Student: Which surface of the target does this binder cover?

Tutor: A patch of beta strands and neighbouring loops, with a little of a helix. The target is a RelE/ParE family toxin from a type II toxin-antitoxin system of Actinomycetes, and the binder is a 119-residue nanobody. Nothing here is measured; all structures and effects on binding are computed.

Student: The target's sequence is: MSWAVRYAPRAAKALRKLDKPVARRVTDAMHRLAEREDPASACKALSGPLVGMWRLRVGDYRVIMDIRRSELIIIALDVGHRSTAYDD

The starting binder is: ELQLVESGGGLVQAGGSLTVSCAASGFTLDDYAMGWSRQAPGKERELVAAITNIGSTNYADTVKGRFTISRDNAKNTLYLQMNSLKPEDTAMYYCAKYGLWSDDGYEYWGQGTQVTVSG

Modelled complex:
């Protein structure tokens, strides 16, 4: 059973700003995640204000996501480099 | 020039209501997960309420049903409506911007606004 991947506007904007090979690595990682029986098992469960959300590491990049088991959908909420603020 | 400025705190009787506000500058508030945390004297800071960039909300069990987080994108301002206040809600309330880059989810927060609930 496979999961659908969606990108929220913030995540899509972030991907468009990345070099194409980097963006491809991120989207390839998301597709591989969607092929798992339980995508959350490959992610870090977030705590505090982001409780209920998940994080995937792709090299020096992070993807925050909502994983909706009842709909079999993964929604990427944001993508960014671990060391930077992206409010440009 | 990123700033979060909380306001609206004060003294209120138990059972009363209060709205605290957080004016954000230097970034677009609704692009990020945002929230309110609080810290009472001698206690650790705890999450009160959070709202994600897609509008999903979550609340601490101790405030669920009494507090409502919201935002006004035109004013770039985050709100916390607090109803049925209890003395246990007495704390410094902090607005927070959460981000991808911290392992604990916290990226930046303001100076706080004091809420004091008297019986």
């Amino acid at each position: 059973m496979s999961w659908a991947v969606r990108y929220a506007p913030r995540a899509a904007k972030a991907l468009r700003k990345l070099d194409k090979p980097v963006a491809r690595r991120v989207t390839d990682a998301m597709h591989r995640l969607a092929e798992r029986e339980d995508p959350a098992s490959a992610c870090k469960a977030l705590s505090g204000p982001l409780v209920g959300m998940w994080r995937l590491r792709v090299g020096d990049y992070r993807v925050i996501m909502d994983i909706r088991r009842s709909e079999l959908i993964i929604i990427a909420l944001d993508v960014g480099h671990r060391s930077t603020a992206y409010d440009d | 020039e990123l700033q979060l400025v909380e306001s609206g705190g004060g003294l209120v009787q138990a059972g009363g209501s209060l709205t605290v506000s957080c004016a954000a500058s230097g970034f677009t508030l609704d692009d990020y997960a945002m929230g309110w945390s609080r810290q009472a004297p001698g206690k650790e800071r705890e999450l009160v309420a959070a709202i994600t960039n897609i509008g999903s909300t979550n609340y601490a069990d101790t405030v669920k049903g009494r507090f409502t987080i919201s935002r006004d994108n035109a004013k770039n301002t985050l709100y916390l409506q607090m109803n049925s206040l209890k003395p246990e809600d007495t704390a410094m309330y902090y607005c927070a911007k959460y981000g991808l880059w911290s392992d604990d989810g916290y990226e930046y927060w303001g100076q706080g606004t004091q809420v004091t609930v008297s019986g």

Numbering runs sequentially along each chain, not by an antibody scheme. Each trial makes a replacement in the incumbent, the best design so far. Would L100D, in CDR3, bind more weakly or more strongly than the start?

Tutor: More weakly, the predictions say. Neither the leucine nor the aspartate version can be placed reliably on the target, so no contact explains the loss.

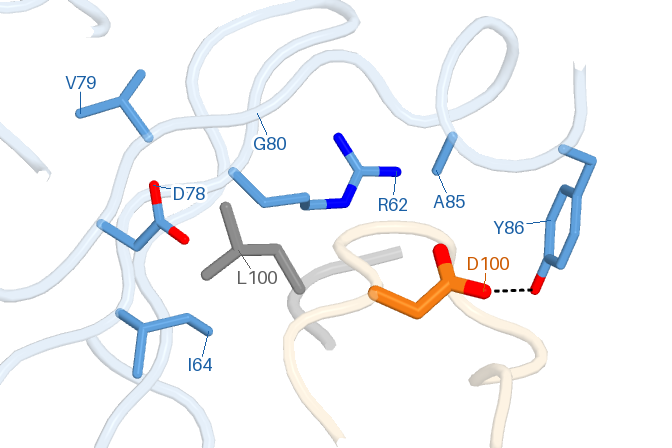
L100D, with the old side chain gray, the new one orange and target residues, including Arg62, Ile64 and Asp78, blue. These views use one predicted model apiece and draw its polar contacts as dashes; only those that persist from model to model count as bonds in the text.

Student: How does L100Q, at the same position, affect affinity?

Tutor: It has no discernible predicted effect, so Leu100 stays. Glutamine is polar but uncharged, and the binder's placement remains uncertain with it.

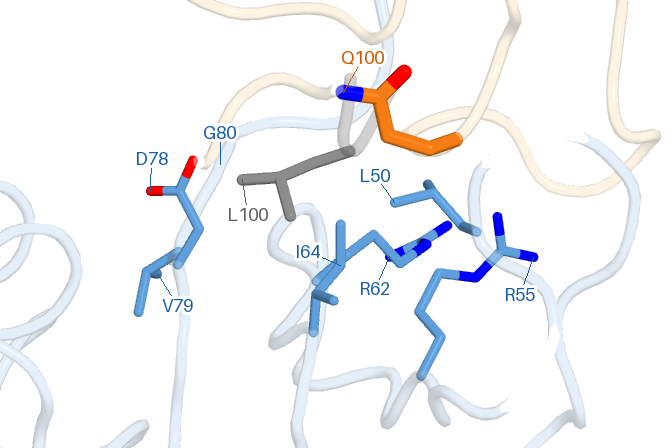
L100Q, shown with target residues including Arg62, Ile64 and Val79.

Student: If E107A goes into CDR3, is the complex more or less stable?

Tutor: More stable, as modelled, and this becomes the incumbent. The binder now takes a definite position, yet Ala107 makes no lasting contact with the target. Removing the glutamate presumably helps indirectly, through charge or loop shape.

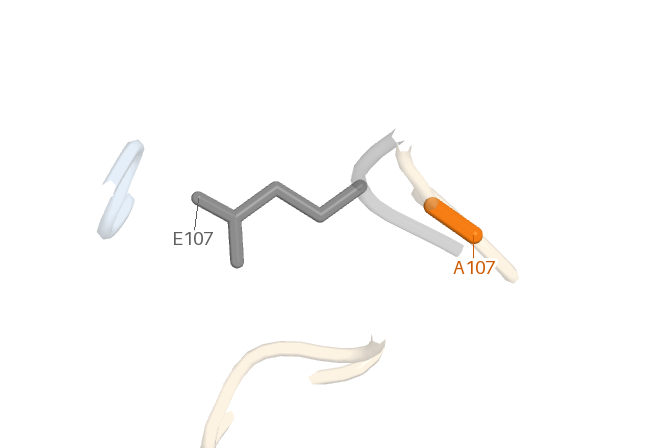
E107A, with the old binder laid onto the new pose and no target residue near enough to draw.

Student: Would D31N, in CDR1, bind more weakly or more strongly than that incumbent?

Tutor: More weakly, by prediction. The binder's Asp31 only grazes the target's Arg10, and with asparagine the placement becomes uncertain. The negative charge may attract that arginine even without close contact.

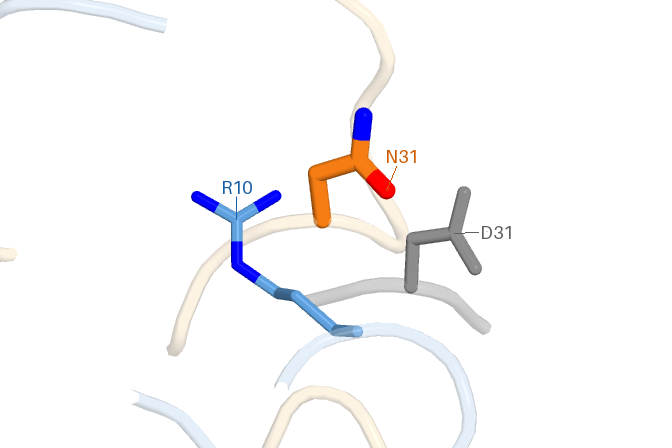
D31N, shown with the target's Arg10.

Student: What does N53D, in CDR2, do to affinity?

Tutor: Predicted affinity falls sharply. The binder's Asn53 hydrogen-bonds to the backbone of the target's Leu77, while the aspartate version has no dependable fit. The shapes are similar, so the added charge or the lost hydrogen-bond donor is the likely cause.

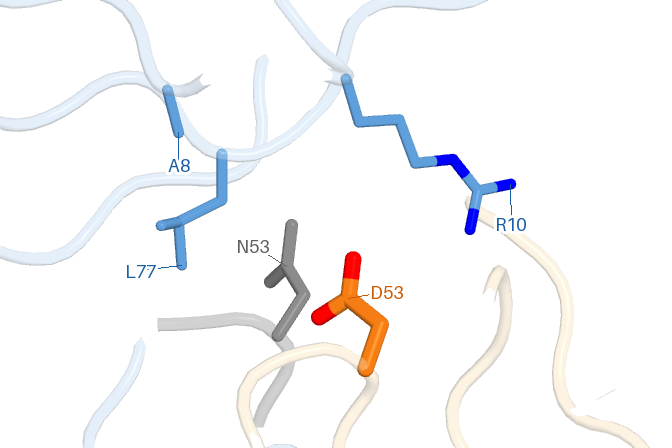
N53D, shown with the target's Ala8, Arg10 and Leu77.

Student: With A50F in CDR2, is the complex more or less stable?

Tutor: Far less stable, as computed. The binder's Ala50 rests against the target's Pro49, and phenylalanine leaves no convincing arrangement. There is probably room for a methyl group but not a ring.

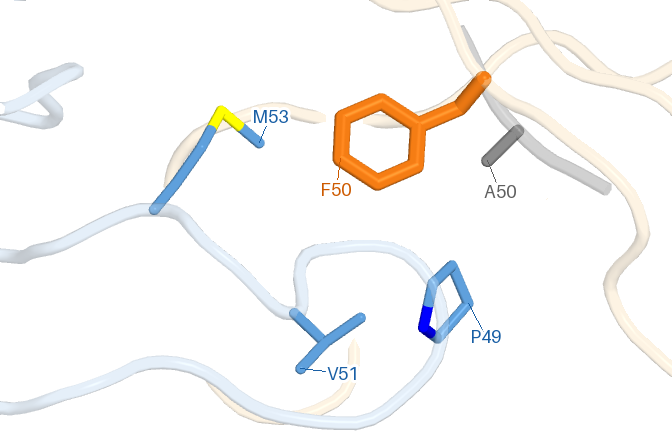
A50F, shown with the target's Pro49, Val51 and Met53.

Student: Would W101E, in CDR3, weaken or strengthen binding?

Tutor: It is expected to weaken it. The binder's Trp101 lies against the target's Arg62, Ile64, Val79 and Gly80, whereas the glutamate version cannot be placed with confidence. An acid could in principle pair with arginine, but apparently cannot replace that broad ring.

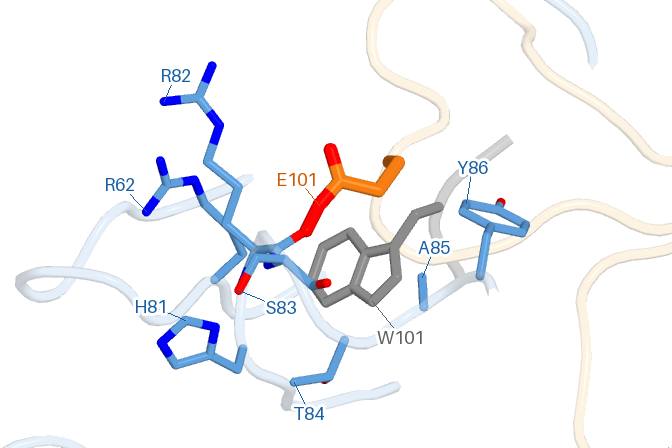
W101E, shown with target residues including Arg62, His81 and Arg82.

Student: How does L100T, in CDR3, affect affinity?

Tutor: Predicted affinity decreases. In this incumbent Leu100 touches the target's Asp78, and with threonine the binder's position is unresolved. A shorter, more polar side chain may cover that strand less well.

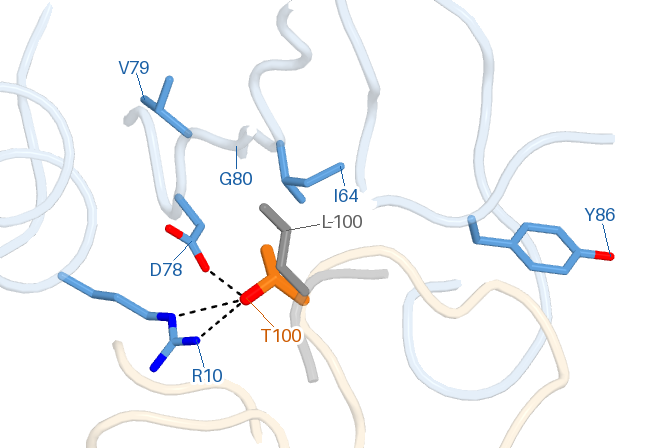
L100T, shown with target residues including Ile64, Asp78 and Val79.

Student: If T52N goes into CDR2, is the complex more or less stable?

Tutor: Far more stable in the model, so it joins E107A in the incumbent. The binder's Thr52 sits against the target's Met53 and Leu77. Asn52 keeps the methionine contact and hydrogen-bonds to the backbone of the target's Val51, plausibly because its amide reaches farther than threonine's hydroxyl.

The binder also shifts. Its Tyr32 gains a hydrogen bond to target Arg10, its Asn53 meets target Met53, and its Lys97 forms a salt bridge with target Asp88. It gives up the hydrogen bonds from Asn53 to target Leu77 and from Ser56 to target Asp66, along with Ile54's contact with target Ile75. The gain may reflect this whole rearrangement.

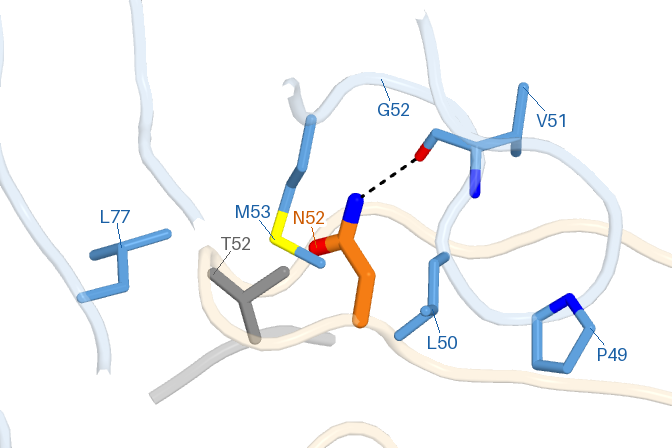
T52N, shown with target residues including Val51, Met53 and Leu77.

Student: Would Y106K, in CDR3, bind more weakly or more strongly than the new incumbent?

Tutor: More weakly, as modelled. The binder's Tyr106 both leans on and hydrogen-bonds to the target's Tyr86, while lysine touches target Asp88 instead. The binder's Lys97 loses its salt bridge to that aspartate, and its Leu100 loses target Val79. A new salt bridge from binder Asp31 to target Arg10 apparently cannot compensate.

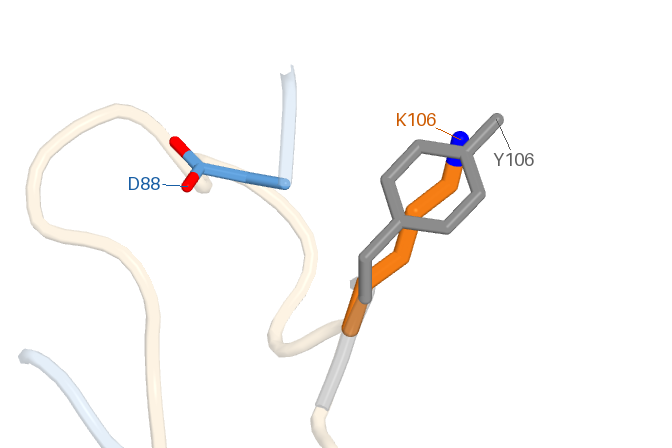
Y106K, with the old binder laid onto the new pose and the target's Asp88 drawn.

Student: What is the effect of D103Q, in CDR3, on affinity?

Tutor: A large predicted decrease. The binder's Asp103 forms a salt bridge with target Lys44, touches target Leu46, and hydrogen-bonds to both backbone and side chain of target Ser47. Glutamine only brushes this region, and other contacts go too, including the backbone hydrogen bond from binder Leu100 to target Arg62. This loop seems to suit a short, charged hydrogen-bond acceptor.

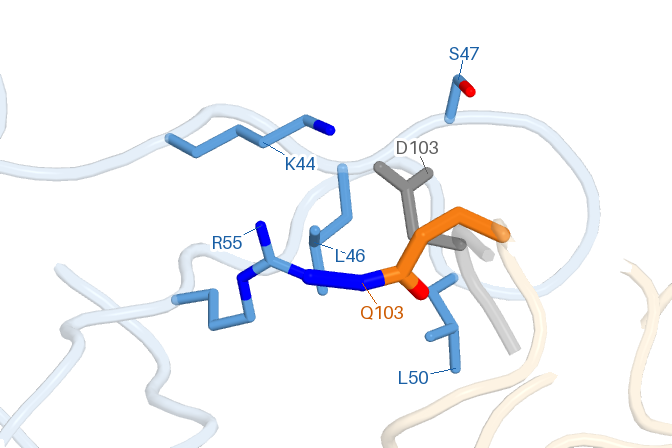
D103Q, shown with target residues including Lys44, Leu46 and Ser47.

Student: With N52W in CDR2, is the complex more or less stable?

Tutor: Much less stable, by prediction. The binder's Asn52 bonds to the backbone of target Val51 and touches target Met53, but tryptophan yields no reliable placement. It is probably too bulky to sit so close to that backbone.

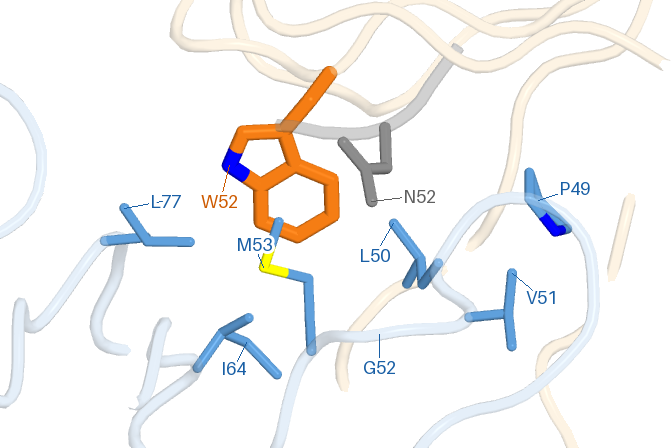
N52W, shown with target residues including Pro49, Val51 and Met53.

Student: Would L100K, in CDR3, weaken or strengthen binding?

Tutor: It is predicted to weaken it greatly. The binder's Leu100 now nestles among the target's Arg62, Ile64, Asp78, Val79 and Gly80, with its backbone hydrogen-bonded to the arginine. The lysine version finds no clear position. Since aspartate also does poorly, this partly hydrophobic patch seems to disfavor either charge. Glutamine's tie comes from a binder with no settled position, so it says less.

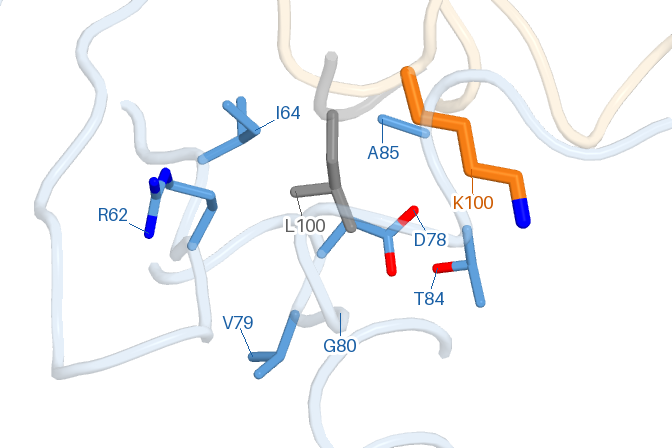
L100K, shown with target residues including Arg62, Ile64 and Asp78.

Student: How does W101F, next door, affect affinity?

Tutor: Computed affinity decreases. The binder's Trp101 now spans the target's Arg62, His81, Arg82 and Ala85. With phenylalanine the binder shifts, and the residue meets the target's Ile64, Asp78 to Gly80, and Asp87, bonding to the last through its own backbone. Binder Asp31 gains a salt bridge to target Arg10, but binder Leu100 loses target Arg62 and Val79. The larger ring may keep its neighbour seated.

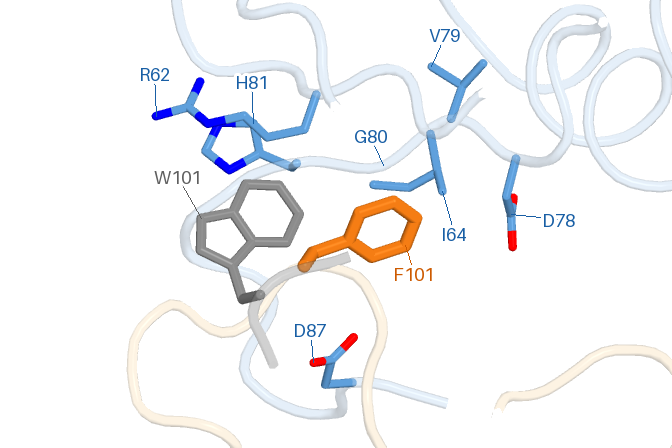
W101F, shown with target residues including Arg62, Ile64, His81 and Asp87.

Student: If N53V goes into CDR2, is the complex more or less stable?

Tutor: Less stable, as modelled. The binder's Asn53 touches target Met53, while valine touches target Leu77. Binder Asp103 gains a salt bridge to target Arg55 but loses a hydrogen bond to target Ser47, and packing against the target's Arg10 and Arg62 diminishes. Given the aspartate result too, a neutral polar residue seems preferred here.

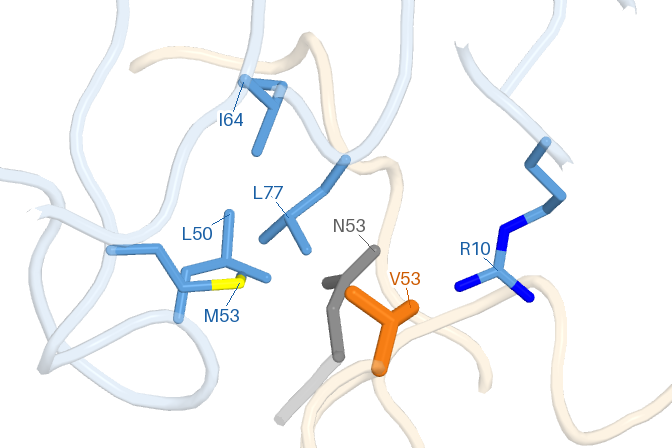
N53V, shown with target residues including Met53 and Leu77.

Student: Would A50L, in CDR2, bind more weakly or more strongly?

Tutor: Far more weakly, the predictions say. The contact between binder Ala50 and target Pro49 gives way to an uncertain placement, as with phenylalanine. Both results suggest a lack of room.

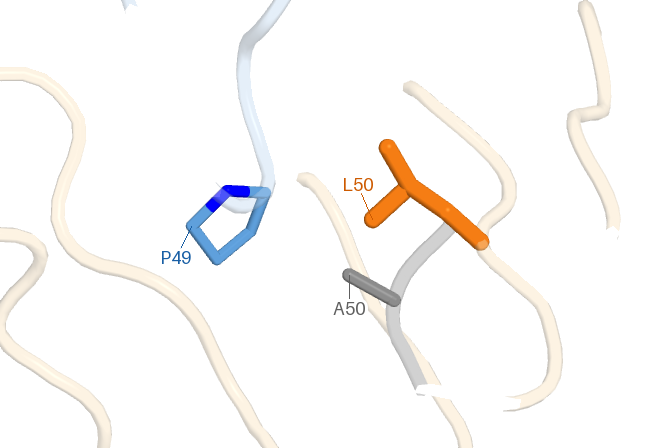
A50L, shown with the target's Pro49.

Student: What does N58Y, in CDR2, do to affinity?

Tutor: Predicted affinity increases, and the incumbent takes it on. The binder's Asn58 hydrogen-bonds to the backbone of target Gly48 and touches target Val51. Tyrosine instead lies against the glycine, whose exposed backbone can suit a flat ring.

Elsewhere, the binder's Ala33 meets target Pro49, and its Asn52 gains a hydrogen bond to that proline's backbone. At target Arg10, binder Asp31 trades packing for a backbone hydrogen bond, while binder Tyr32 loses its bond. Binder Asn53 leaves target Met53. A closer fit around the proline may explain the gain.

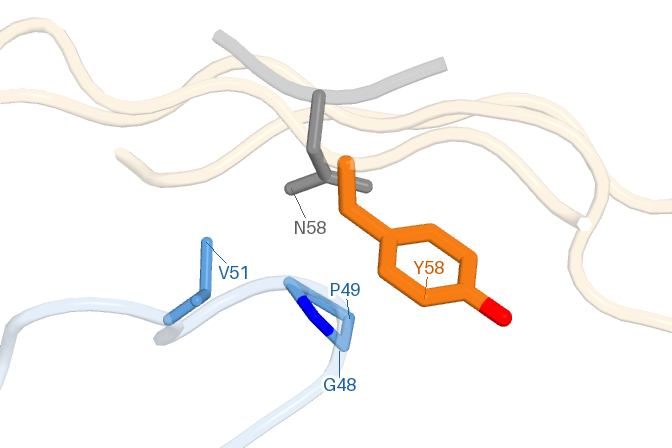
N58Y, shown with the target's Gly48, Pro49 and Val51.

Student: With I54V in CDR2, is the complex more or less stable?

Tutor: Far less stable, as computed. The binder's Ile54 contacts the target's Gly52, Met53, Asp66 and Leu77, and valine keeps all but the glycine. Binder Asp31 also loses its bond to target Arg10, and binder Ala33 leaves target Pro49. Isoleucine's extra carbon may help seat the binder, though the contacts only partly explain so large a loss.

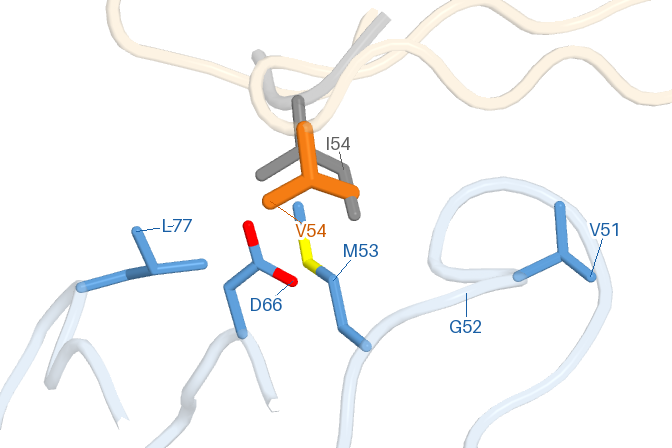
I54V, shown with target residues including Gly52, Met53, Asp66 and Leu77.

Student: Would S56R, in CDR2, weaken or strengthen binding?

Tutor: Probably neither; predicted binding is roughly equal, so the incumbent stays. The binder's Ser56 touches target Val51 and hydrogen-bonds to its backbone. Arginine loses the bond but rests on the target's Val51 and Gly52, while binder Ser102 picks up target Leu50. The changes may cancel.

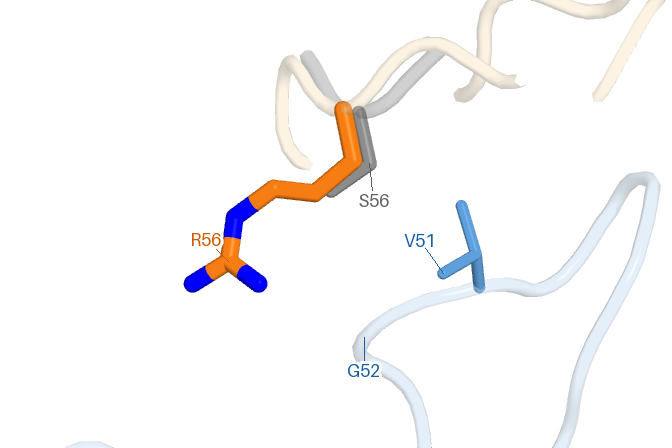
S56R, shown with the target's Val51 and Gly52.

Student: Which design is best overall?

Tutor: T52N+N58Y+E107A. It is predicted to bind far better than the start, with moderate confidence in the modelled interface. Its sequence is: ELQLVESGGGLVQAGGSLTVSCAASGFTLDDYAMGWSRQAPGKERELVAAINNIGSTYYADTVKGRFTISRDNAKNTLYLQMNSLKPEDTAMYYCAKYGLWSDDGYAYWGQGTQVTVSG

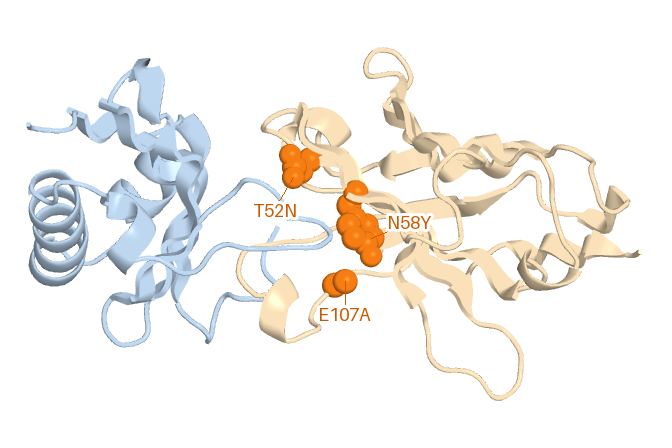
The whole final complex, with the target pale blue, the binder pale orange and the side chains of T52N+N58Y+E107A as orange spheres.

Student: What does this target want from a binder?

Tutor: The predictions favor a close CDR2 fit around the target's loop from Gly48 to Met53. On the binder, that means a small Ala50 against the proline, an Asn52 amide bonding to backbone, a full-length hydrophobic Ile54 and an aromatic Tyr58. Neutral Asn53 is preferred, while position 56 accepts serine or arginine.

In CDR3 they favor hydrophobic Leu100 on the target's strands, broad Trp101 by target Arg62 and His81, acidic Asp103 at target Lys44, and Tyr106 against target Tyr86. The binder's Asp104 also pairs with target Arg62, though no trial tests it. Alanine is preferred to glutamate at binder position 107, and aspartate to asparagine at 31.

They disfavor bulk at binder positions 50 and 52, charge at 53 and 100, smaller side chains at 54 and 101, lysine at 106 and loss of the acid at 103.